Biochemist: How does a minibinder grip a surface where nonpolar side chains lie among charged groups and exposed backbone? The target is annotated as an MFS transporter from Betaproteobacteria, possibly one domain of it.

Target: MKAACALVLGLVFSSASFAQTYPSRPIRMVVPLSPGGFADVPTRMLLPRLSAALGKQVYVENKAGAGGTIGADAVAKSAPDGHTLLVTATPHVISAHLYRTLPYDSLKDFAPVAMFGSGPYALVVNPRRLPVASVRELIAAAKTSPGKIDYASSGNGSAQHLVSALFNAMAGIELNHVPYKGSGPAMQDLLGGQVPVSFAGIPNVISAVKAGKLRALAVSTPKRWSELPDVPTVAEAGIAGFEATLWLGLAAPAGTPAEIINRIYAETAMALQDPELQQSFRAAGVNATPMNPQEFGAFIRAEYEKWGKVVRDTGATVN

Starting binder: MTEEERKEEERKEILEVLEKMIKQLVDFIEEQQKKYGPISQFSIDGQLYVKASIDLLAYHYRQIP

Here is the predicted structure of the unmutated complex.
Amino acid sequence: MKAACALVLGLVFSSASFAQTYPSRPIRMVVPLSPGGFADVPTRMLLPRLSAALGKQVYVENKAGAGGTIGADAVAKSAPDGHTLLVTATPHVISAHLYRTLPYDSLKDFAPVAMFGSGPYALVVNPRRLPVASVRELIAAAKTSPGKIDYASSGNGSAQHLVSALFNAMAGIELNHVPYKGSGPAMQDLLGGQVPVSFAGIPNVISAVKAGKLRALAVSTPKRWSELPDVPTVAEAGIAGFEATLWLGLAAPAGTPAEIINRIYAETAMALQDPELQQSFRAAGVNATPMNPQEFGAFIRAEYEKWGKVVRDTGATVN
Amino acid sequence: MTEEERKEEERKEILEVLEKMIKQLVDFIEEQQKKYGPISQFSIDGQLYVKASIDLLAYHYRQIP
């Protein structure tokens, strides 16, 4: 009885110790991609609301490099206490298949917290270089001249590269990959007409499309983009089952307590109901698309398998 | 820890975050200005970044006790 009382008292004290306030200090939100990129801007739009809800500063640290693996490694090795978080996105699951060795496991070393956004790639052409008006016309041109029509990407093994490789495979064509050192140089050459085709994020191309300098042939998601209502999906345009989504979410180091994960998810989901945030996200090419930890975990695993197949089937490499 | 001591620690925490954010913003603007000129000539992504960064910075500034 006295030993049982001491054990119960010890458990109560341990529980009280674990019930300390979270967060207890500023939260470092690691964005593994460049400042101003598709993952960075929506994150910065989210964080005032997340900071207010959590009662501590949530701030961005960009740790770009090696397809997001430098930033992911830093988070994987951080304390699982909710004070270092990763903005995870499509590149996280692509890199798992492109590198023979990573210093972390892309699934096992992270706890999914929430998806918070998703949006399309736009398949765009420079109409001065390639005067096609539809996906069908692009496919026909590519079949007439296999290997002769170039497309730009932000680099070997980039998401743009893999989405374009998927398009090649599913359309039965041979667009030629021209890798750039980032999306800026790729966009410069696309606008200048040195390369005629790209899959690009909406913010990168929307002004040029509206000005008629580029033509959007399709969007890569299952549904059209609301600000491009006349632009079909790739699937609608004849490539049944084509789907490539630019997604954004939060992850924590593996071993982060479930109550911390659920708290961050709940506050994120609440923030995403704000119409002003939803409108700002749309301007950045992203829809607010919340998923809870279990839904997001299942989604990440499905994306991991999908892009693994694409890498194997196309032979894409980081070289 | 007294309430006054807690507020002083909170002030220091916020100021450290603000310092990091101001450095990031200044570095980005300088880099973009070399390429595009004044802020009004940045790409849409660059202009959204500046706005989102200022909004986040302003939020943290207003939290200083």

Structural biologist: It uses two helices, the first lying against a target strand around Y59, the second along the target helix carrying R44 and P48. All structures and effects here come from comparing computed models, not from measurement.

Biochemist: Would D to N at binder position 45 make the complex more or less stable?

Structural biologist: Far less stable, by prediction. D45, in the second helix, rests against target P203, whereas the N45 variant cannot be placed reliably. That contact doesn't explain so large a loss.

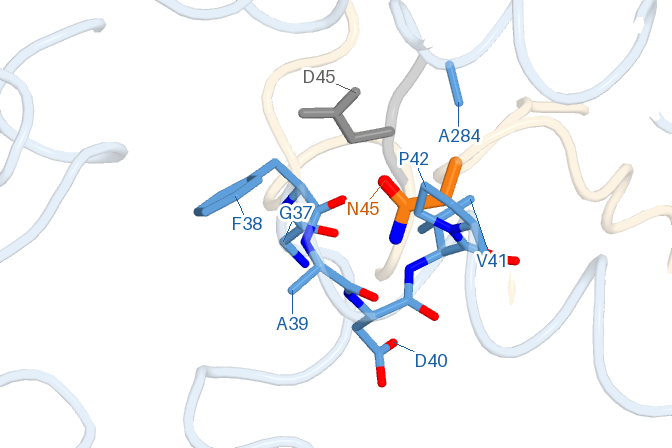
D to N at position 45, overlaid on the earlier pose near target F38, V41 and A284, with the old side chain gray, the new orange and target residues blue. Throughout, dashed lines are the polar contacts of just the one model drawn; some don't hold up in repeat predictions, and the text doesn't count them.

Biochemist: Does K to I at position 20 enhance binding?

Structural biologist: Yes, predicted binding improves greatly, making this the current lead. In the first helix, K20 hydrogen-bonds to target Y59; I20 packs against it instead, and binder F28 gains target G36. The aromatic ring probably favors a nonpolar neighbor.

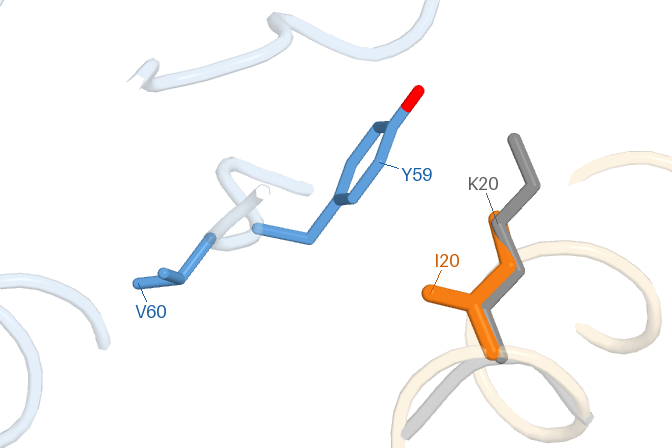
K to I at position 20, with target Y59 and V60.

Biochemist: Does H to N at position 60 leave affinity intact?

Structural biologist: Yes, modelled affinity holds, and the current lead stays. H60, late in the second helix, touches target Q57 and hydrogen-bonds to the backbone of target V58. N60 only grazes Q57, while binder M21 gains target Y59, so that bond seems dispensable.

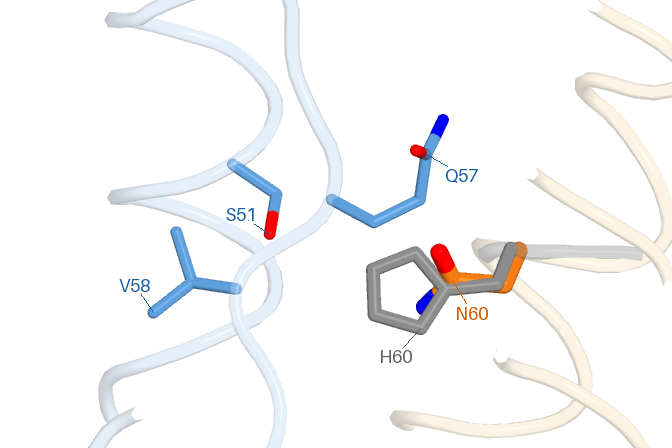
H to N at position 60, with target S51, Q57 and V58.

Biochemist: How does Y to D at binder position 59 look?

Structural biologist: Unremarkable, with predicted binding about unchanged. The tyrosine covers target P48, S51 and A52; aspartate keeps only P48. New contacts, including a hydrogen bond from binder S53 to target R44, may compensate.

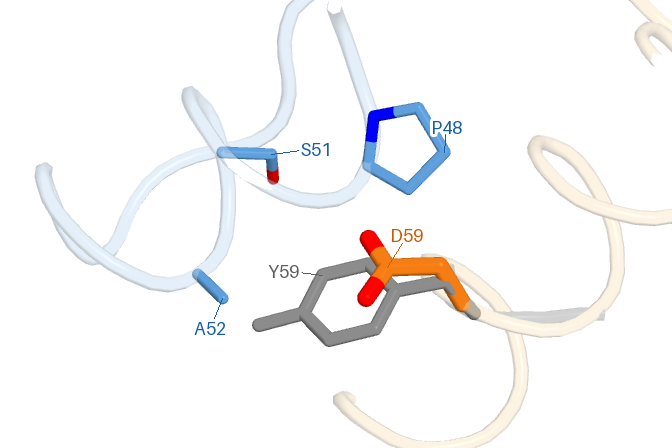
Y to D at position 59, with target P48, S51 and A52.

Biochemist: With L to N at position 56, is the complex more or less stable?

Structural biologist: Much less stable in the model. L56, in the second helix, sits against target L47 and P48, and with asparagine no dependable arrangement emerges. This design apparently relies on that nonpolar contact.

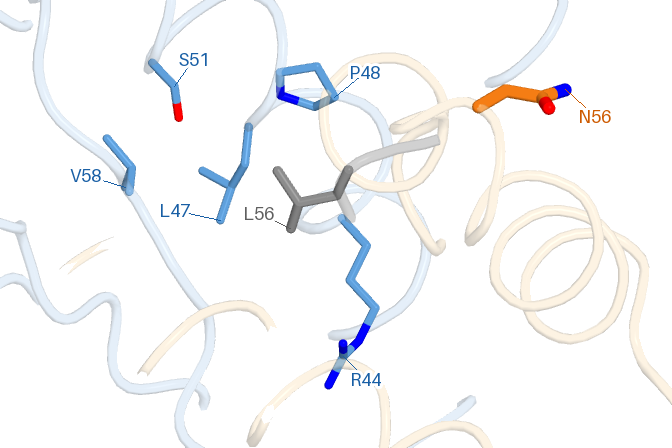
L to N at position 56, overlaid on the earlier pose near target L47 and P48.

Biochemist: Does L to V at position 48 enhance binding?

Structural biologist: No, it sharply reduces predicted binding. L48 reaches from the second helix to target M45, A283 and A284. Valine, probably too short for that patch, meets target V41 instead, and binder Q24 loses its hydrogen bond to target R44.

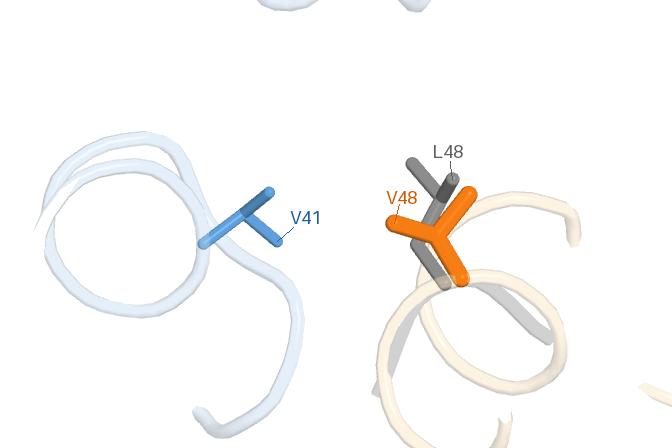
L to V at position 48, with target V41 and the old binder overlaid on the new pose.

Biochemist: Does F to L at position 28 preserve affinity?

Structural biologist: No, computed affinity drops steeply. F28, in the first helix, covers target loop residues P35 and G36, while leucine retains only P35. A flat ring plausibly fits better over the backbone that glycine leaves exposed.

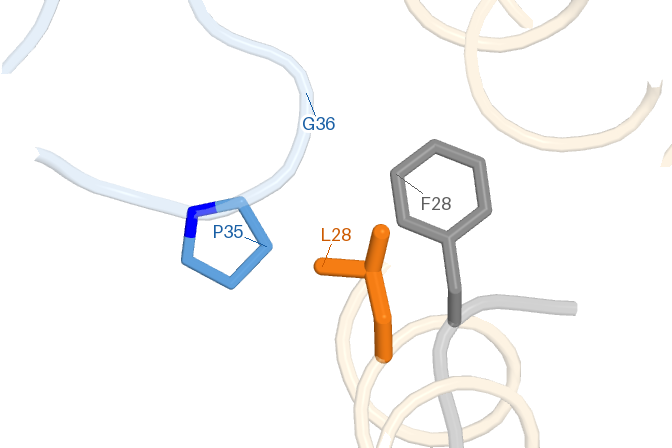
F to L at position 28, with target P35 and G36.

Biochemist: How does V to Y at position 17 look?

Structural biologist: Poor; modelled binding deteriorates. V17, in the first helix, nestles among target P26, Q57 and Y59. Tyrosine keeps only Y59 and adds a hydrogen bond to the backbone of target V60. Despite gains elsewhere, binder Q24 loses its own bond there, I20 leaves target Y59, and E13 loses its salt bridge to target K56. The bulkier ring seems to unsettle its neighbors.

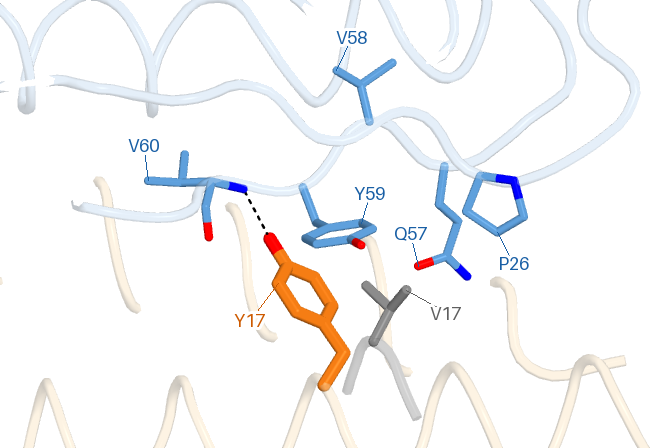
V to Y at position 17, with target P26, Q57, Y59 and V60.

Biochemist: Would D to M at position 45 make the complex more or less stable?

Structural biologist: More stable, by prediction, so it joins I20 in the current lead. Aspartate only skims target G36, V41, P203 and N204, whereas methionine packs against V41, P203 and A284. Binder Y49 also gains V41. A flexible, nonpolar chain probably suits this hydrophobic patch better than aspartate or asparagine.

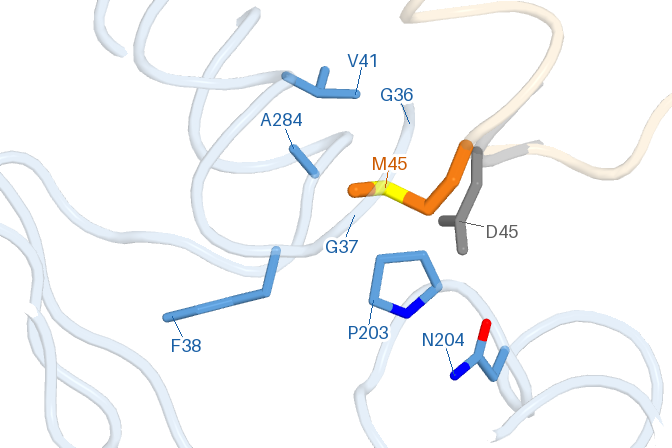
D to M at position 45, with target V41, P203 and A284.

Biochemist: On this background, does L to N at position 56 enhance binding?

Structural biologist: No, predicted binding is essentially unaltered. N56 gives up target L47, keeps P48 and hydrogen-bonds to the backbone of target R44. The same change is very costly alongside binder D45, so methionine there may anchor the helix enough to tolerate it.

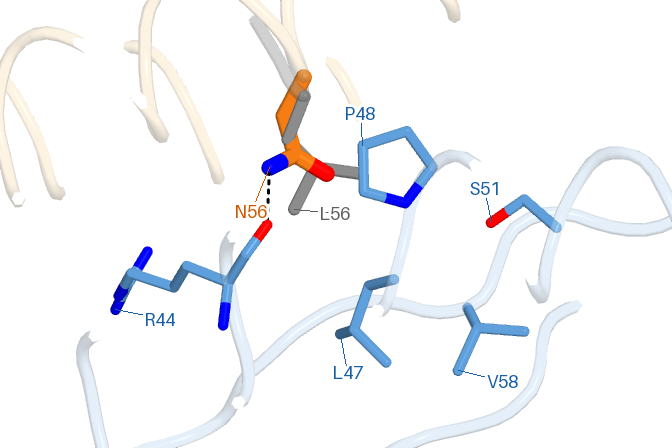
L to N at position 56, with target R44, L47 and P48.

Biochemist: Does L to K at position 56 leave affinity intact?

Structural biologist: No, expected affinity drops. Lysine retains target L47 and P48 and adds hydrogen bonds to target S51 and the V58 backbone, but binder Y59 loses P48 and S51. Confining a charge here may cost more than the bonds repay.

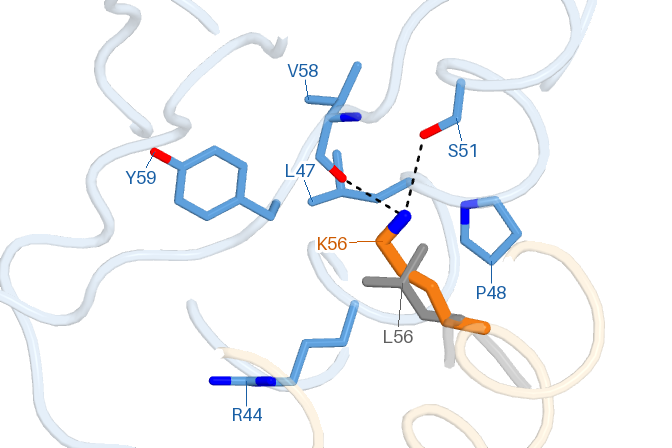
L to K at position 56, with target L47, P48, S51 and V58.

Biochemist: How does Y to Q at binder position 59 look?

Structural biologist: Neutral, with computed binding much the same. Glutamine keeps target P48 and A52 but releases S51, which hydrogen-bonds to binder H60 instead, perhaps offsetting the loss.

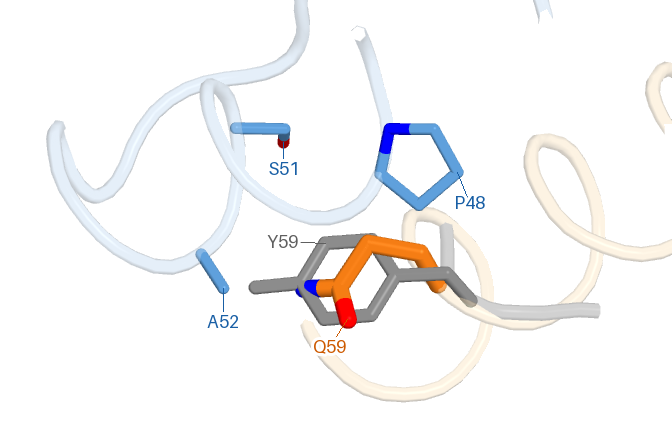
Y to Q at position 59, with target P48, S51 and A52.

Biochemist: And with Y to M at position 59, is the complex more or less stable?

Structural biologist: About equally stable in the model. Methionine likewise touches target P48 and A52, leaving S51 to binder H60. Polar and nonpolar replacements fare alike, suggesting that the ring contributes little.

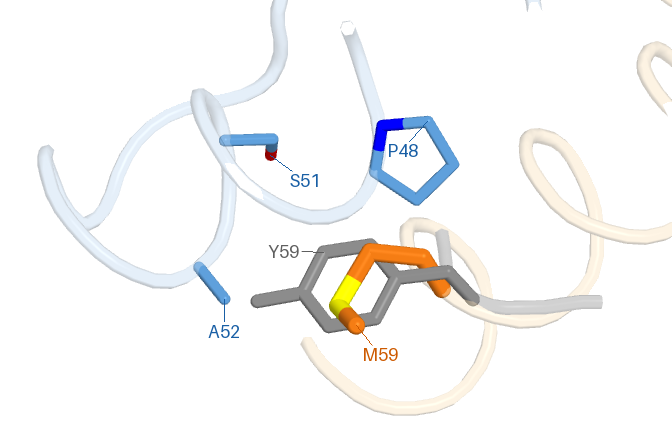
Y to M at position 59, with target P48, S51 and A52.

Biochemist: Does D to I at position 55 enhance binding?

Structural biologist: No, predicted binding falls drastically. D55, in the second helix, merely brushes target P48, yet the isoleucine variant has no trustworthy placement. The contacts don't account for this.

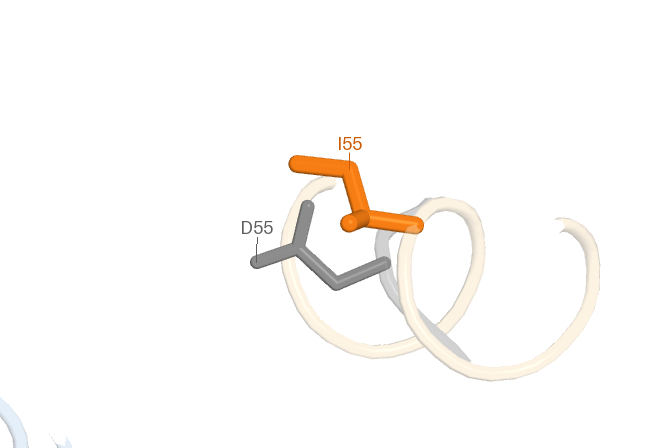
D to I at position 55, overlaid on the earlier pose, with no target residue near enough to draw.

Biochemist: Does L to F at position 56 preserve affinity?

Structural biologist: Yes, modelled affinity is about the same. Phenylalanine keeps target L47 and P48 and extends to target V58 and Y59. Losses elsewhere, including binder I14 against target Q57, may cancel the gain.

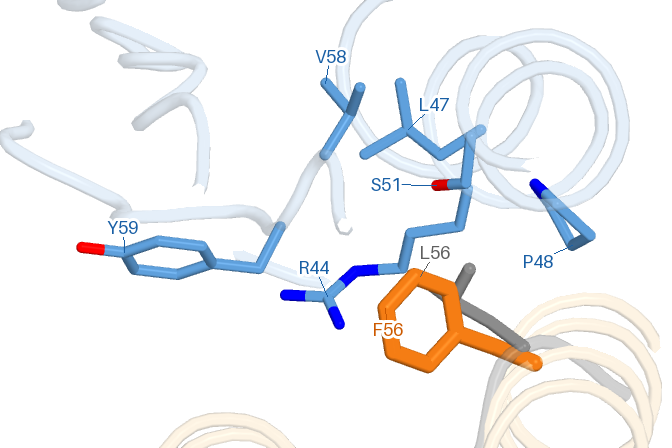
L to F at position 56, with target L47, P48, V58 and Y59.

Biochemist: Which design comes out best overall?

Structural biologist: The one combining K to I at position 20 with D to M at position 45, predicted to bind far better than the start.

Final binder: MTEEERKEEERKEILEVLEIMIKQLVDFIEEQQKKYGPISQFSIMGQLYVKASIDLLAYHYRQIP

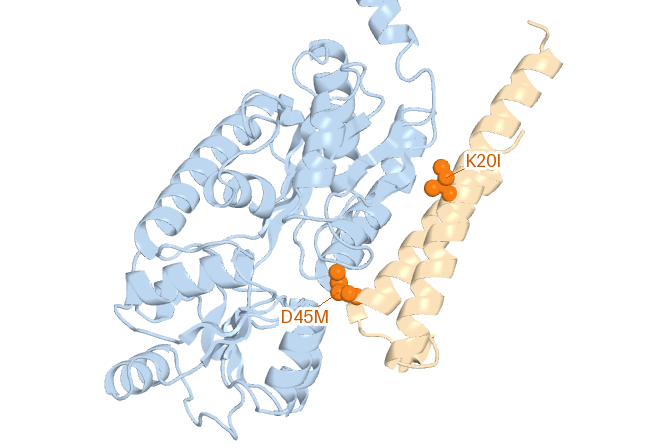
The final complex, with the target pale blue, the binder pale orange and the changed side chains, I20 and M45, as orange spheres.

Biochemist: So what does this target want from a binder?

Structural biologist: The predictions favor nonpolar side chains of the proper size and shape. On the first helix, that means compact V17 and hydrophobic I20 against target Y59, with aromatic F28 over target P35 and G36. On the second, it means M45 against target V41 and P203, and L48 long enough to reach target A283 and A284. Binder Q24 and Y49 also contact target R44, though no variant tests them.

Binder position 59 is tolerant, and position 60 accepts asparagine. Position 56 takes leucine or phenylalanine, and asparagine only with binder M45 present. The predictions argue against tyrosine at 17, leucine at 28, asparagine at 45, valine at 48, isoleucine at 55 and lysine at 56, and against assuming that extra hydrogen bonds will repay disturbed packing.